# Designing an antibody Fv against CutA

The target is the divalent-cation tolerance protein CutA from the Patescibacteria group.

Target sequence: MAKSGYLRVLISAENSAQANTILDALLGKKLVAGGMITKGPAKVWWKGEIVEMEYYNISVLTKEMHRKAVIAQVKQVSVEEVPMIALFPLEGNKELLDWIDVSIR

Starting Fv, numbered sequentially along each chain: VH: EVQLVESGGGLVQPGGSLRLSCAASGFTDDLPSAHWVRQSPGKGLEWVARIWYDDGISRYADSVKGRFTISADTSKNTAYLQMNSLRAEDTAIYYCSRATYDGGAYLIYWGQGTLVTVSS VL: DIQMTQSPILLSASVGDRVTITCRASQDIESYLAWYQQRTNGSPRLLIYSASKLQSGVPSRFSGSRSGTDFTLTISSLQPEDIADYYCQQYAVLPLTFGAGTKVEIK

This is the structural model for those sequences.
Amino acid sequence: MAKSGYLRVLISAENSAQANTILDALLGKKLVAGGMITKGPAKVWWKGEIVEMEYYNISVLTKEMHRKAVIAQVKQVSVEEVPMIALFPLEGNKELLDWIDVSIR
Amino acid sequence: EVQLVESGGGLVQPGGSLRLSCAASGFTDDLPSAHWVRQSPGKGLEWVARIWYDDGISRYADSVKGRFTISADTSKNTAYLQMNSLRAEDTAIYYCSRATYDGGAYLIYWGQGTLVTVSS
Amino acid sequence: DIQMTQSPILLSASVGDRVTITCRASQDIESYLAWYQQRTNGSPRLLIYSASKLQSGVPSRFSGSRSGTDFTLTISSLQPEDIADYYCQQYAVLPLTFGAGTKVEIK
Repeated sequence: MAKSGYLRVLISAENSAQANTILDALLGKKLVAGGMITKGPAKVWWKGEIVEMEYYNISVLTKEMHRKAVIAQVKQVSVEEVPMIALFPLEGNKELLDWIDVSIR
Repeated sequence: EVQLVESGGGLVQPGGSLRLSCAASGFTDDLPSAHWVRQSPGKGLEWVARIWYDDGISRYADSVKGRFTISADTSKNTAYLQMNSLRAEDTAIYYCSRATYDGGAYLIYWGQGTLVTVSS
Repeated sequence: DIQMTQSPILLSASVGDRVTITCRASQDIESYLAWYQQRTNGSPRLLIYSASKLQSGVPSRFSGSRSGTDFTLTISSLQPEDIADYYCQQYAVLPLTFGAGTKVEIK
């Protein structure tokens, strides 16, 4: 539960088409105010080994009240069998939080 | 040994309903989702639906949205496909299938299929 | 939706021949492509995932490759048990989509 009522959400994606599909779906339903897709090398533990991969991360901003809806939309749209969704309480300057408030419903 | 067994297929008139079942056994890991895929001479292999076992969140192909409902009962290791308002173009062999925890939606486990025929 | 265009539709070859089946994606799917074999009256069986990785238990005469949005399944030396239909499938986005299939027969 975010104390400020705002959230940053990190969402995994295996490929560019998937990342854009997820972000477009969240924006289209006005569940997030905006998002940034980043691509980079990743190293993860998998079956006792460190594996390397290229991976996408979607960072979006929203309100606590949309927590469940964001998770559900990602899970509806994602092709991944193990979508990773991390939620972080967000604090920010007034201009940022006002922008979130006016952008989503 | 891993098994998926579909059942519930049969002959049904247009506008009718059927409920398919997919019983799973022999899995040592809890896999996160179940898929239905159908195969017909006219459209080949067509993905139909996916459900997440943990929360029931589901996704449908546009061709069946609003008419089919996928559901699951984790206590019975069974997934279901409720098919309503059936049409001739729904005639197909229906497979249930599952991927693994490696994150990719390539389908490793397939049942034998159950035939659904929609005809007057 | 991503369209998967598979060719040829029918392939006749002799035992021992090198056989090649191709599949083209309508947009970039990176390496998120699988190949399946389906024998008469059987269910699909996974052969290749991630465009080029061989599934456990699949004979090493099967291989896959990628060039851009073009994908190839190769059987290095066709065997009688390889008579089947072969399908590609993309898993970059939902809905999952399949090629129309290639029937392989022995002449």

Every structure and binding outcome here comes from computation, not experiment.

## CDR-H2 and its neighboring loops

The first variant combines heavy-chain W52Y and A105Y and is computed to be unfavorable relative to the current lead, for now the starting design. Position 52 keeps its packing against target K75, E81 and P83, but its hydrogen bond moves from the backbone of K75 to that of E80. Heavy-chain Y105 extends the alanine's contact with target V79 to E80 and E81, also bonding to the E80 backbone. Heavy-chain H35 loses its hydrogen bond to target E81, so the added bulk may disturb that site.

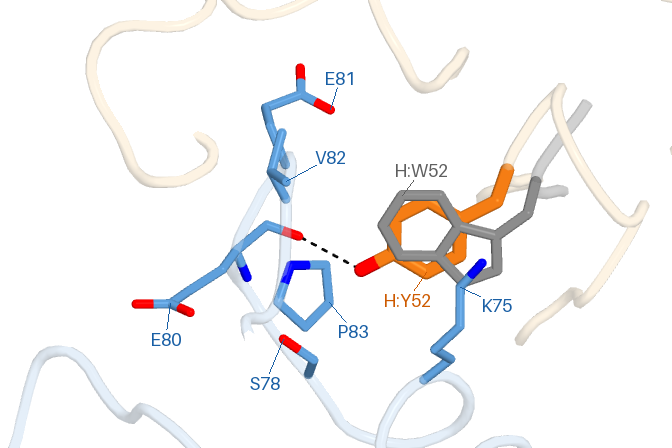
Heavy-chain W52Y beside target K75, E80, E81 and P83, with the old side chain gray, the new one orange and target residues blue. Throughout, dashed lines are the polar contacts of just the one model drawn; a bond that most other predictions lack is treated as absent in the text.

Heavy-chain I57V makes the design far less likely to bind, by the model. The CDR-H2 isoleucine rests against target A72, K75 and Q76 on a helix, whereas the valine variant has no reliable predicted placement. Valine is only one carbon smaller, which suggests that reach matters here.

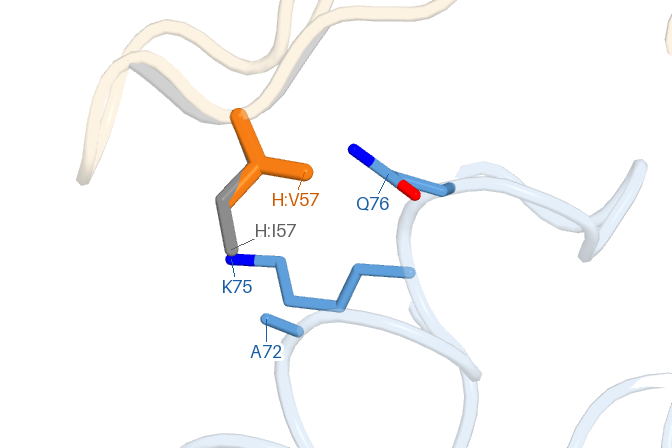
Heavy-chain I57V with target A72, K75 and Q76.

Together, heavy-chain D55K and light-chain Y32W are computed to be strongly unfavorable. Heavy-chain D55 forms a salt bridge with target K75, while light-chain Y32, in CDR-L1, lies against target E14 and N15 and bonds to the E14 backbone. The variant cannot be placed with confidence. Lysine facing lysine is a plausible cause, but the larger tryptophan may also contribute.

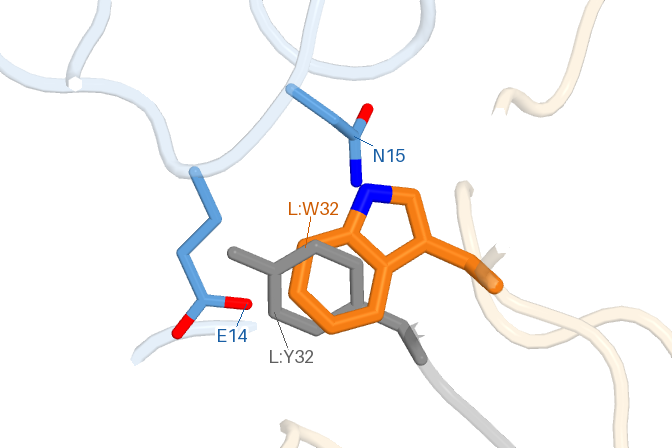
Light-chain Y32W with target E14 and N15.

With heavy-chain S33R in CDR-H1, binding becomes much less likely, by the model. The small serine hydrogen-bonds to target E81, and no dependable complex emerges with arginine. Although its charge complements glutamate, arginine probably needs more room than this site offers.

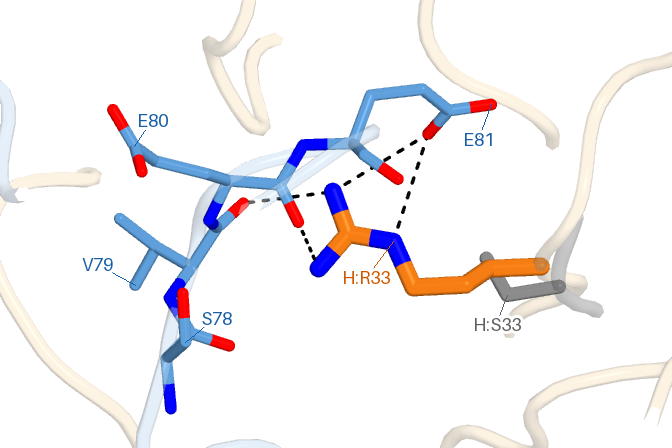
Heavy-chain S33R beside target S78, V79, E80 and E81.

Heavy-chain D54G and R59I, made together, are computed to be very unfavorable. In the current lead, heavy-chain D54 pairs with the charge of target K75, and heavy-chain R59 donates a hydrogen bond to the backbone of target Q76. Neither replacement side chain can do the same, and the binding arrangement becomes uncertain. Either loss could be responsible.

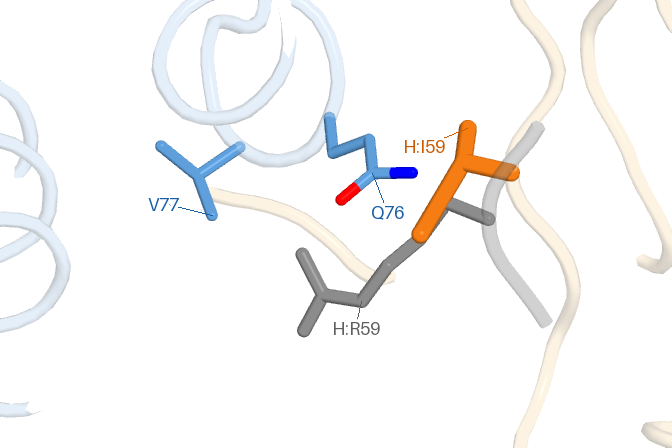
Heavy-chain R59I with target Q76 and V77.

## The light-chain loops and CDR-H2

A variant carrying heavy-chain R50Q and light-chain A92V is far less likely to bind, by the model. Heavy-chain R50 hydrogen-bonds to the backbone of target K75 and S78, where the helix ends, and the backbone of light-chain A92 bonds to target N15. No trustworthy placement is found for the variant. The shorter, neutral glutamine may serve that helix end poorly, but the pair does not separate the two effects.

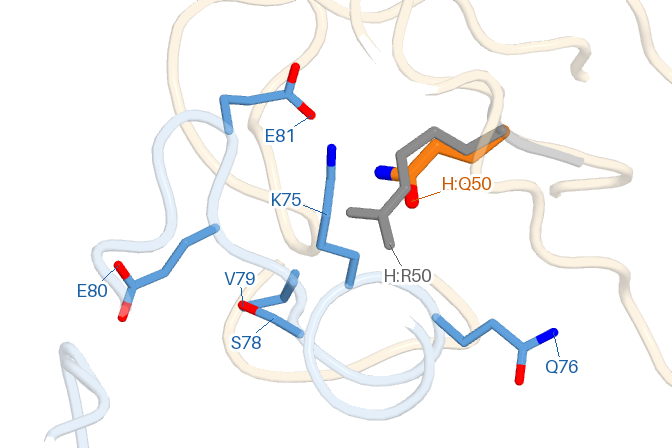
Heavy-chain R50Q, with the variant laid onto the earlier design's pose, near target K75, Q76 and S78.

Light-chain A92V alone is computed to be strongly unfavorable. The position of the Fv is again uncertain, so this CDR-L3 edit could account for the previous result, leaving the effect of heavy-chain R50Q unknown. Valine has the same backbone groups as alanine, but its branched side chain may hinder the close approach to target N15.

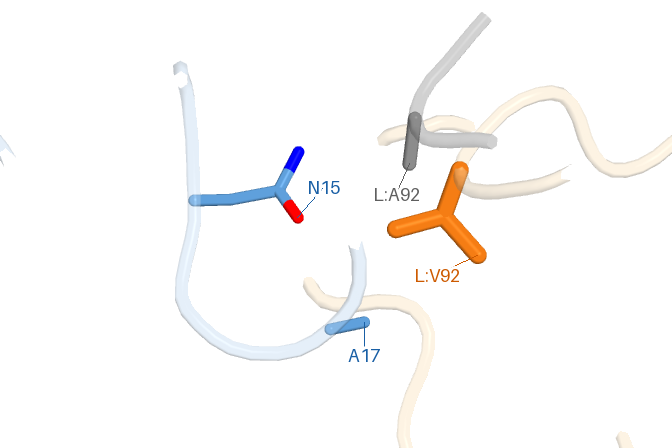
Light-chain A92V with target N15 and A17.

Light-chain Y32V with Y91H is computed to be about neutral. Valine retains contact with target N15 but gives up the tyrosine's packing and hydrogen bond at E14. Position 91 stays peripheral, grazing target V79 before and E14, N15 and V79 afterward. Light-chain E30 gains contact with target Y56, which may offset the loss.

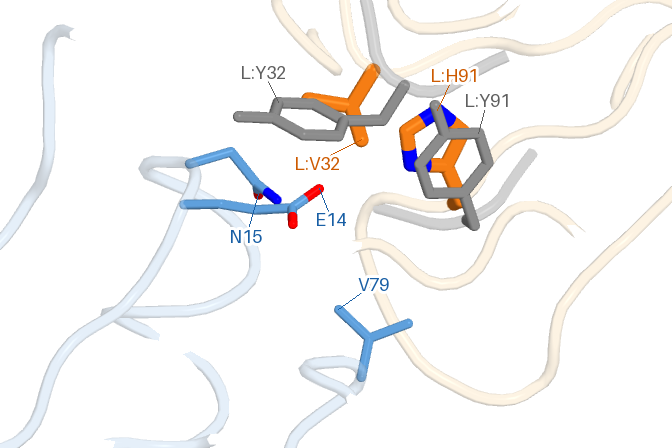
Light-chain Y32V and Y91H with target E14, N15 and V79.

Heavy-chain W52Y on its own makes binding more likely, by the model, and this variant becomes the current lead. Tyrosine preserves aromatic packing on target K75, E81 and P83 while exchanging the hydrogen bond to the K75 backbone for one to the E80 backbone. Heavy-chain P32 gains contact with target V82, although CDR-H3 loses contacts with target W46, V79 and E81. The contacts alone do not clearly explain the gain. The result does point to heavy-chain A105Y as the liability in the first variant.

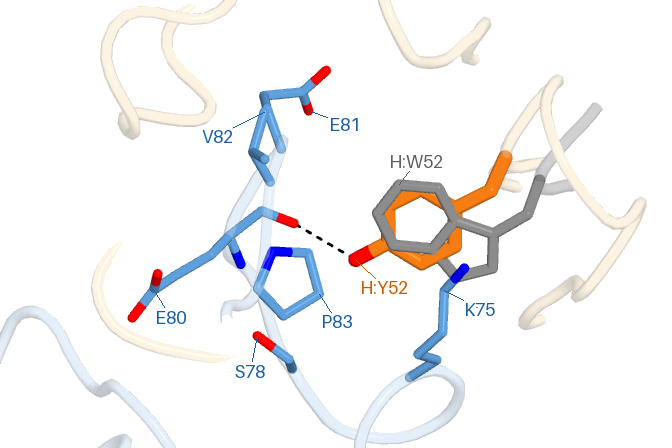
Heavy-chain W52Y among target K75, E80, E81 and P83.

Light-chain V93T is computed to be unfavorable. Valine sits against target A17 in a helix, while threonine only brushes A17, Q18 and V79. Light-chain E30 also loses its bond to the target S16 backbone, and new heavy-chain contacts do not compensate. Since the two side chains are similar in shape, nonpolar character seems to matter here.

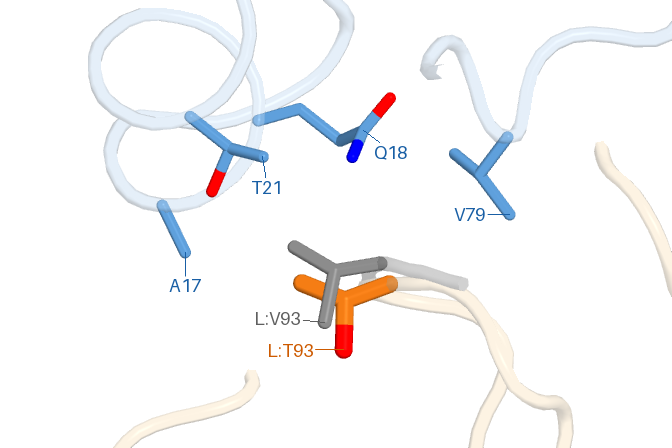
Light-chain V93T with target A17, Q18, T21 and V79.

## CDR-H3 and the other heavy-chain loops

Heavy-chain G103F leaves the design about as likely to bind, by the model. The CDR-H3 glycine hardly meets target E14, E80 and E81, whereas phenylalanine reaches W46 and M53 on the target's strands. The backbone of heavy-chain Y101 also gains a bond to target K47. These added contacts bring no clear predicted benefit, and the edit is not kept on its own.

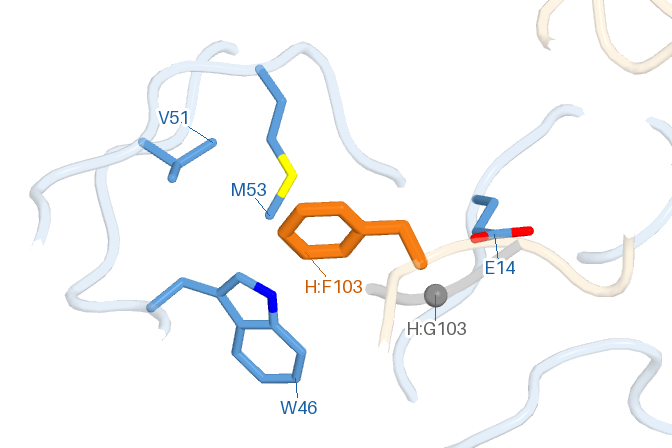
Heavy-chain G103F with target E14, W46, V51 and M53.

Heavy-chain P32R combined with G103F is computed to be favorable, and both edits enter the current lead. The phenylalanine now covers a broader hydrophobic patch formed by target V44, W46, M53, Y55 and M84. Proline lay against target E81 and V82; arginine keeps the E81 contact and bonds to its backbone, despite approaching the like charge of K75. Heavy-chain S33 adds a backbone bond to target E81, while heavy-chain H35, Y52 and A99 lose their contacts with it.

The change in CDR-H1 may help the ring settle into its patch. Heavy-chain P32R is never tested alone, however, so the gain belongs to the pair.

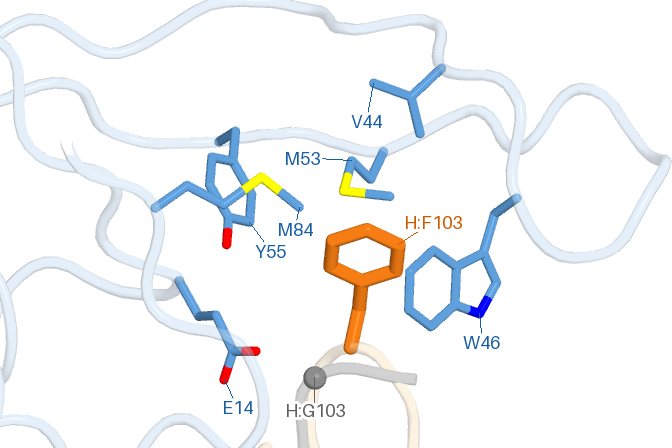
Heavy-chain G103F against target V44, W46, M53, Y55 and M84.

For heavy-chain R59K, the computed effect is negligible, and the current lead stays. Arginine now simply rests against target Q76, and lysine does likewise. Either long, positive side chain appears adequate.

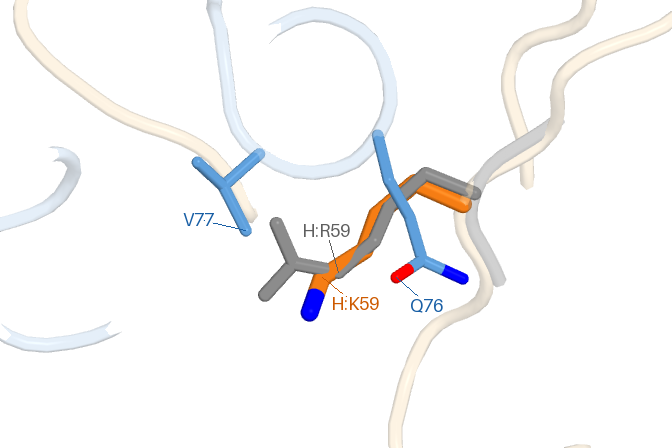
Heavy-chain R59K with target Q76 and V77.

Heavy-chain F103R is much less likely to bind, by the model. The ring's contacts across the hydrophobic patch disappear, and arginine merely skims target E14. Heavy-chain R32 also loses its hold on target E81. A charged group probably cannot replace the ring on this largely nonpolar surface.

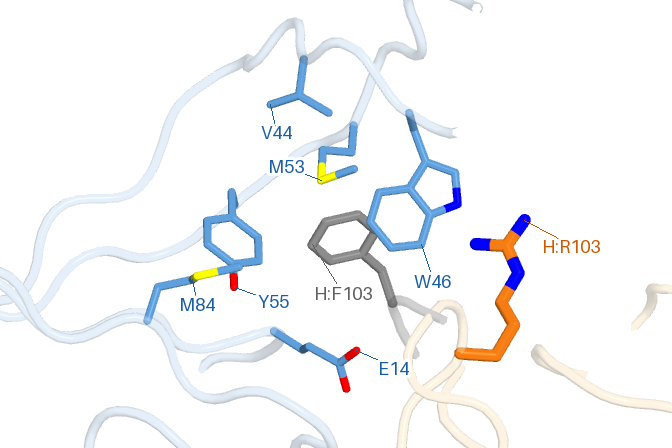
Heavy-chain F103R with target E14, V44, W46, M53, Y55 and M84.

Heavy-chain Y52R and Y101F together are computed to be roughly neutral and are not kept. Arginine preserves packing on target K75 and P83 and extends backbone hydrogen bonding from E80 to K75, S78 and E81. Phenylalanine retains the tyrosine's contacts with target W46, V82 and K47 and adds E81, suggesting that the hydroxyl is dispensable. Heavy-chain R32 leaves both target E81 and the like-charged K75, so gains and losses may cancel.

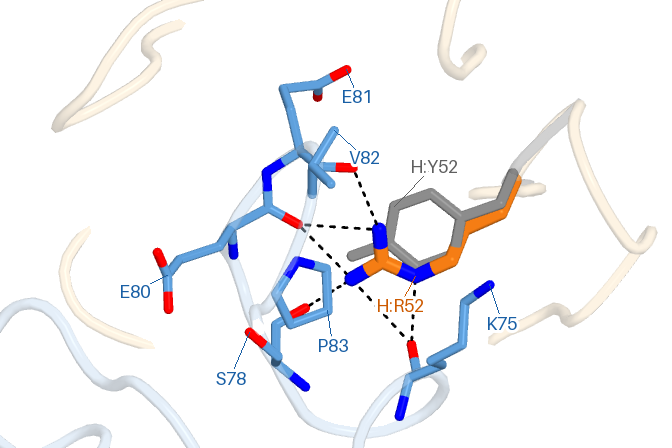
Heavy-chain Y52R with target K75, S78, E80, E81 and P83.

Pairing heavy-chain I57T with light-chain Y32V is computed to be strongly unfavorable. Threonine touches only target K75, losing the isoleucine's contacts with A72 and Q76, and valine again gives up target E14. Heavy-chain R32 and R50 lose bonds to the backbone of target E81 and Q76, respectively. Light-chain Y32V was tolerated in an earlier pair, whereas shortening heavy-chain I57 was costly, so threonine is the likelier cause, though it is not isolated.

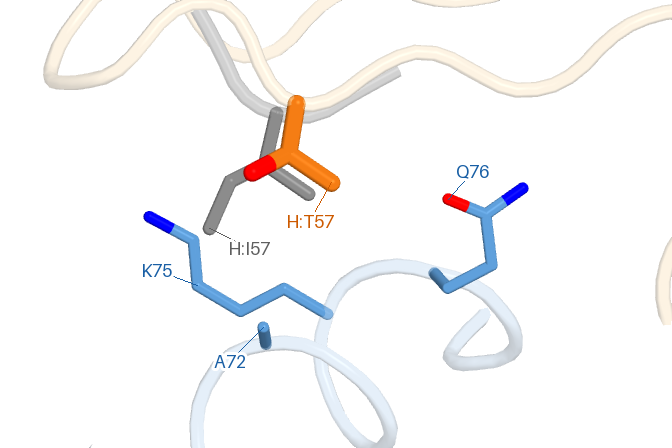
Heavy-chain I57T with target A72, K75 and Q76.

Heavy-chain Y52W, which restores the original residue, is about as likely to bind as the current lead, by the model. Tryptophan trades the bond to the target E80 backbone for one to the K75 backbone and packs on K75, E81 and P83. Tyrosine is retained, but its earlier advantage appears to depend on the surrounding residues.

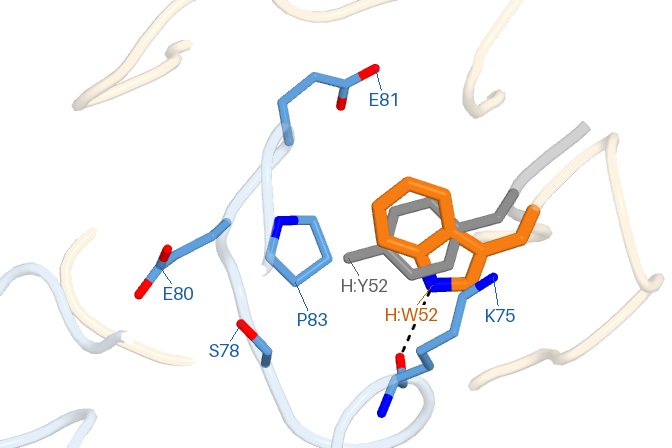
Heavy-chain Y52W with target K75, E80, E81 and P83.

Heavy-chain F103L is computed to be unfavorable. Leucine keeps target W46 and M53 and adds V51, but no longer reaches V44, Y55 or M84. Heavy-chain R32 also loses its bond to the target E81 backbone. The penalty is smaller than with arginine, suggesting that hydrophobicity helps but a broad ring fits better.

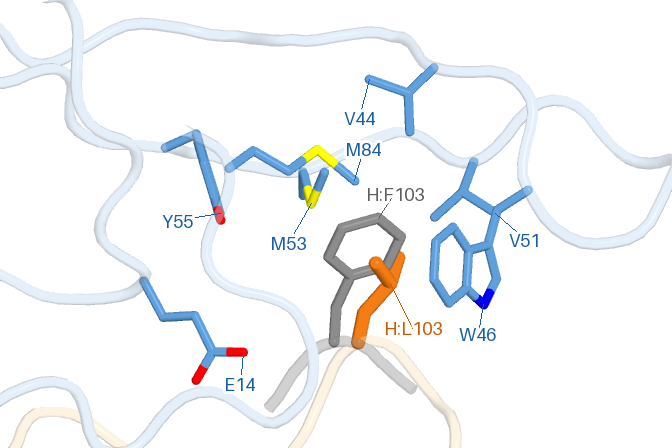
Heavy-chain F103L with target V44, W46, V51, M53, Y55 and M84.

## The whole interface

The best design carries heavy-chain P32R, W52Y and G103F, with the light chain unchanged. Its interface is confidently predicted, and it is far more likely to bind than the starting design, by the model.

Final Fv: VH: EVQLVESGGGLVQPGGSLRLSCAASGFTDDLRSAHWVRQSPGKGLEWVARIYYDDGISRYADSVKGRFTISADTSKNTAYLQMNSLRAEDTAIYYCSRATYDFGAYLIYWGQGTLVTVSS VL: DIQMTQSPILLSASVGDRVTITCRASQDIESYLAWYQQRTNGSPRLLIYSASKLQSGVPSRFSGSRSGTDFTLTISSLQPEDIADYYCQQYAVLPLTFGAGTKVEIK

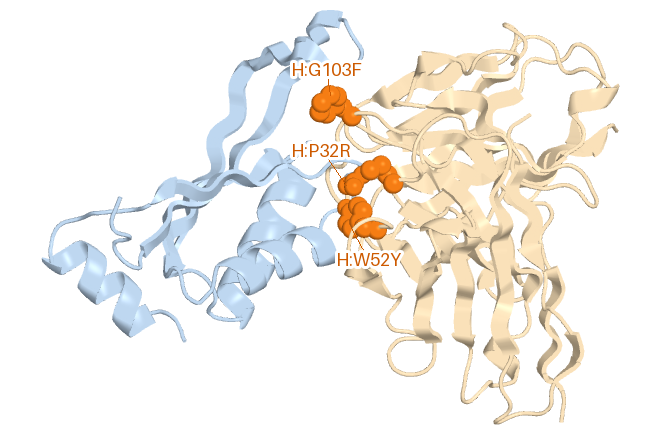
The final complex, with the target pale blue, the binder pale orange and side chains that differ from the start shown as orange spheres.

On the target's hydrophobic patch around W46 and M53, the predictions favor phenylalanine at heavy-chain 103, paired with heavy-chain R32. Leucine is a poorer fit there, and arginine much poorer.

Along target A72 to P83, they favor isoleucine at heavy-chain 57 and a small hydrogen-bonding serine at heavy-chain 33. Heavy-chain 52 accommodates large side chains that both pack and donate hydrogen bonds, and heavy-chain 59 accepts arginine or lysine. Heavy-chain D54 and D55 complement target K75, and heavy-chain R50 bonds to the nearby target backbone, although none of these is tested alone.

Near target N15 and A17, the predictions favor a small alanine at light-chain 92 and a nonpolar valine at light-chain 93. They argue against extra bulk at heavy-chain 33 or 105 or light-chain 92, a shorter side chain at heavy-chain 57, and a polar one at light-chain 93.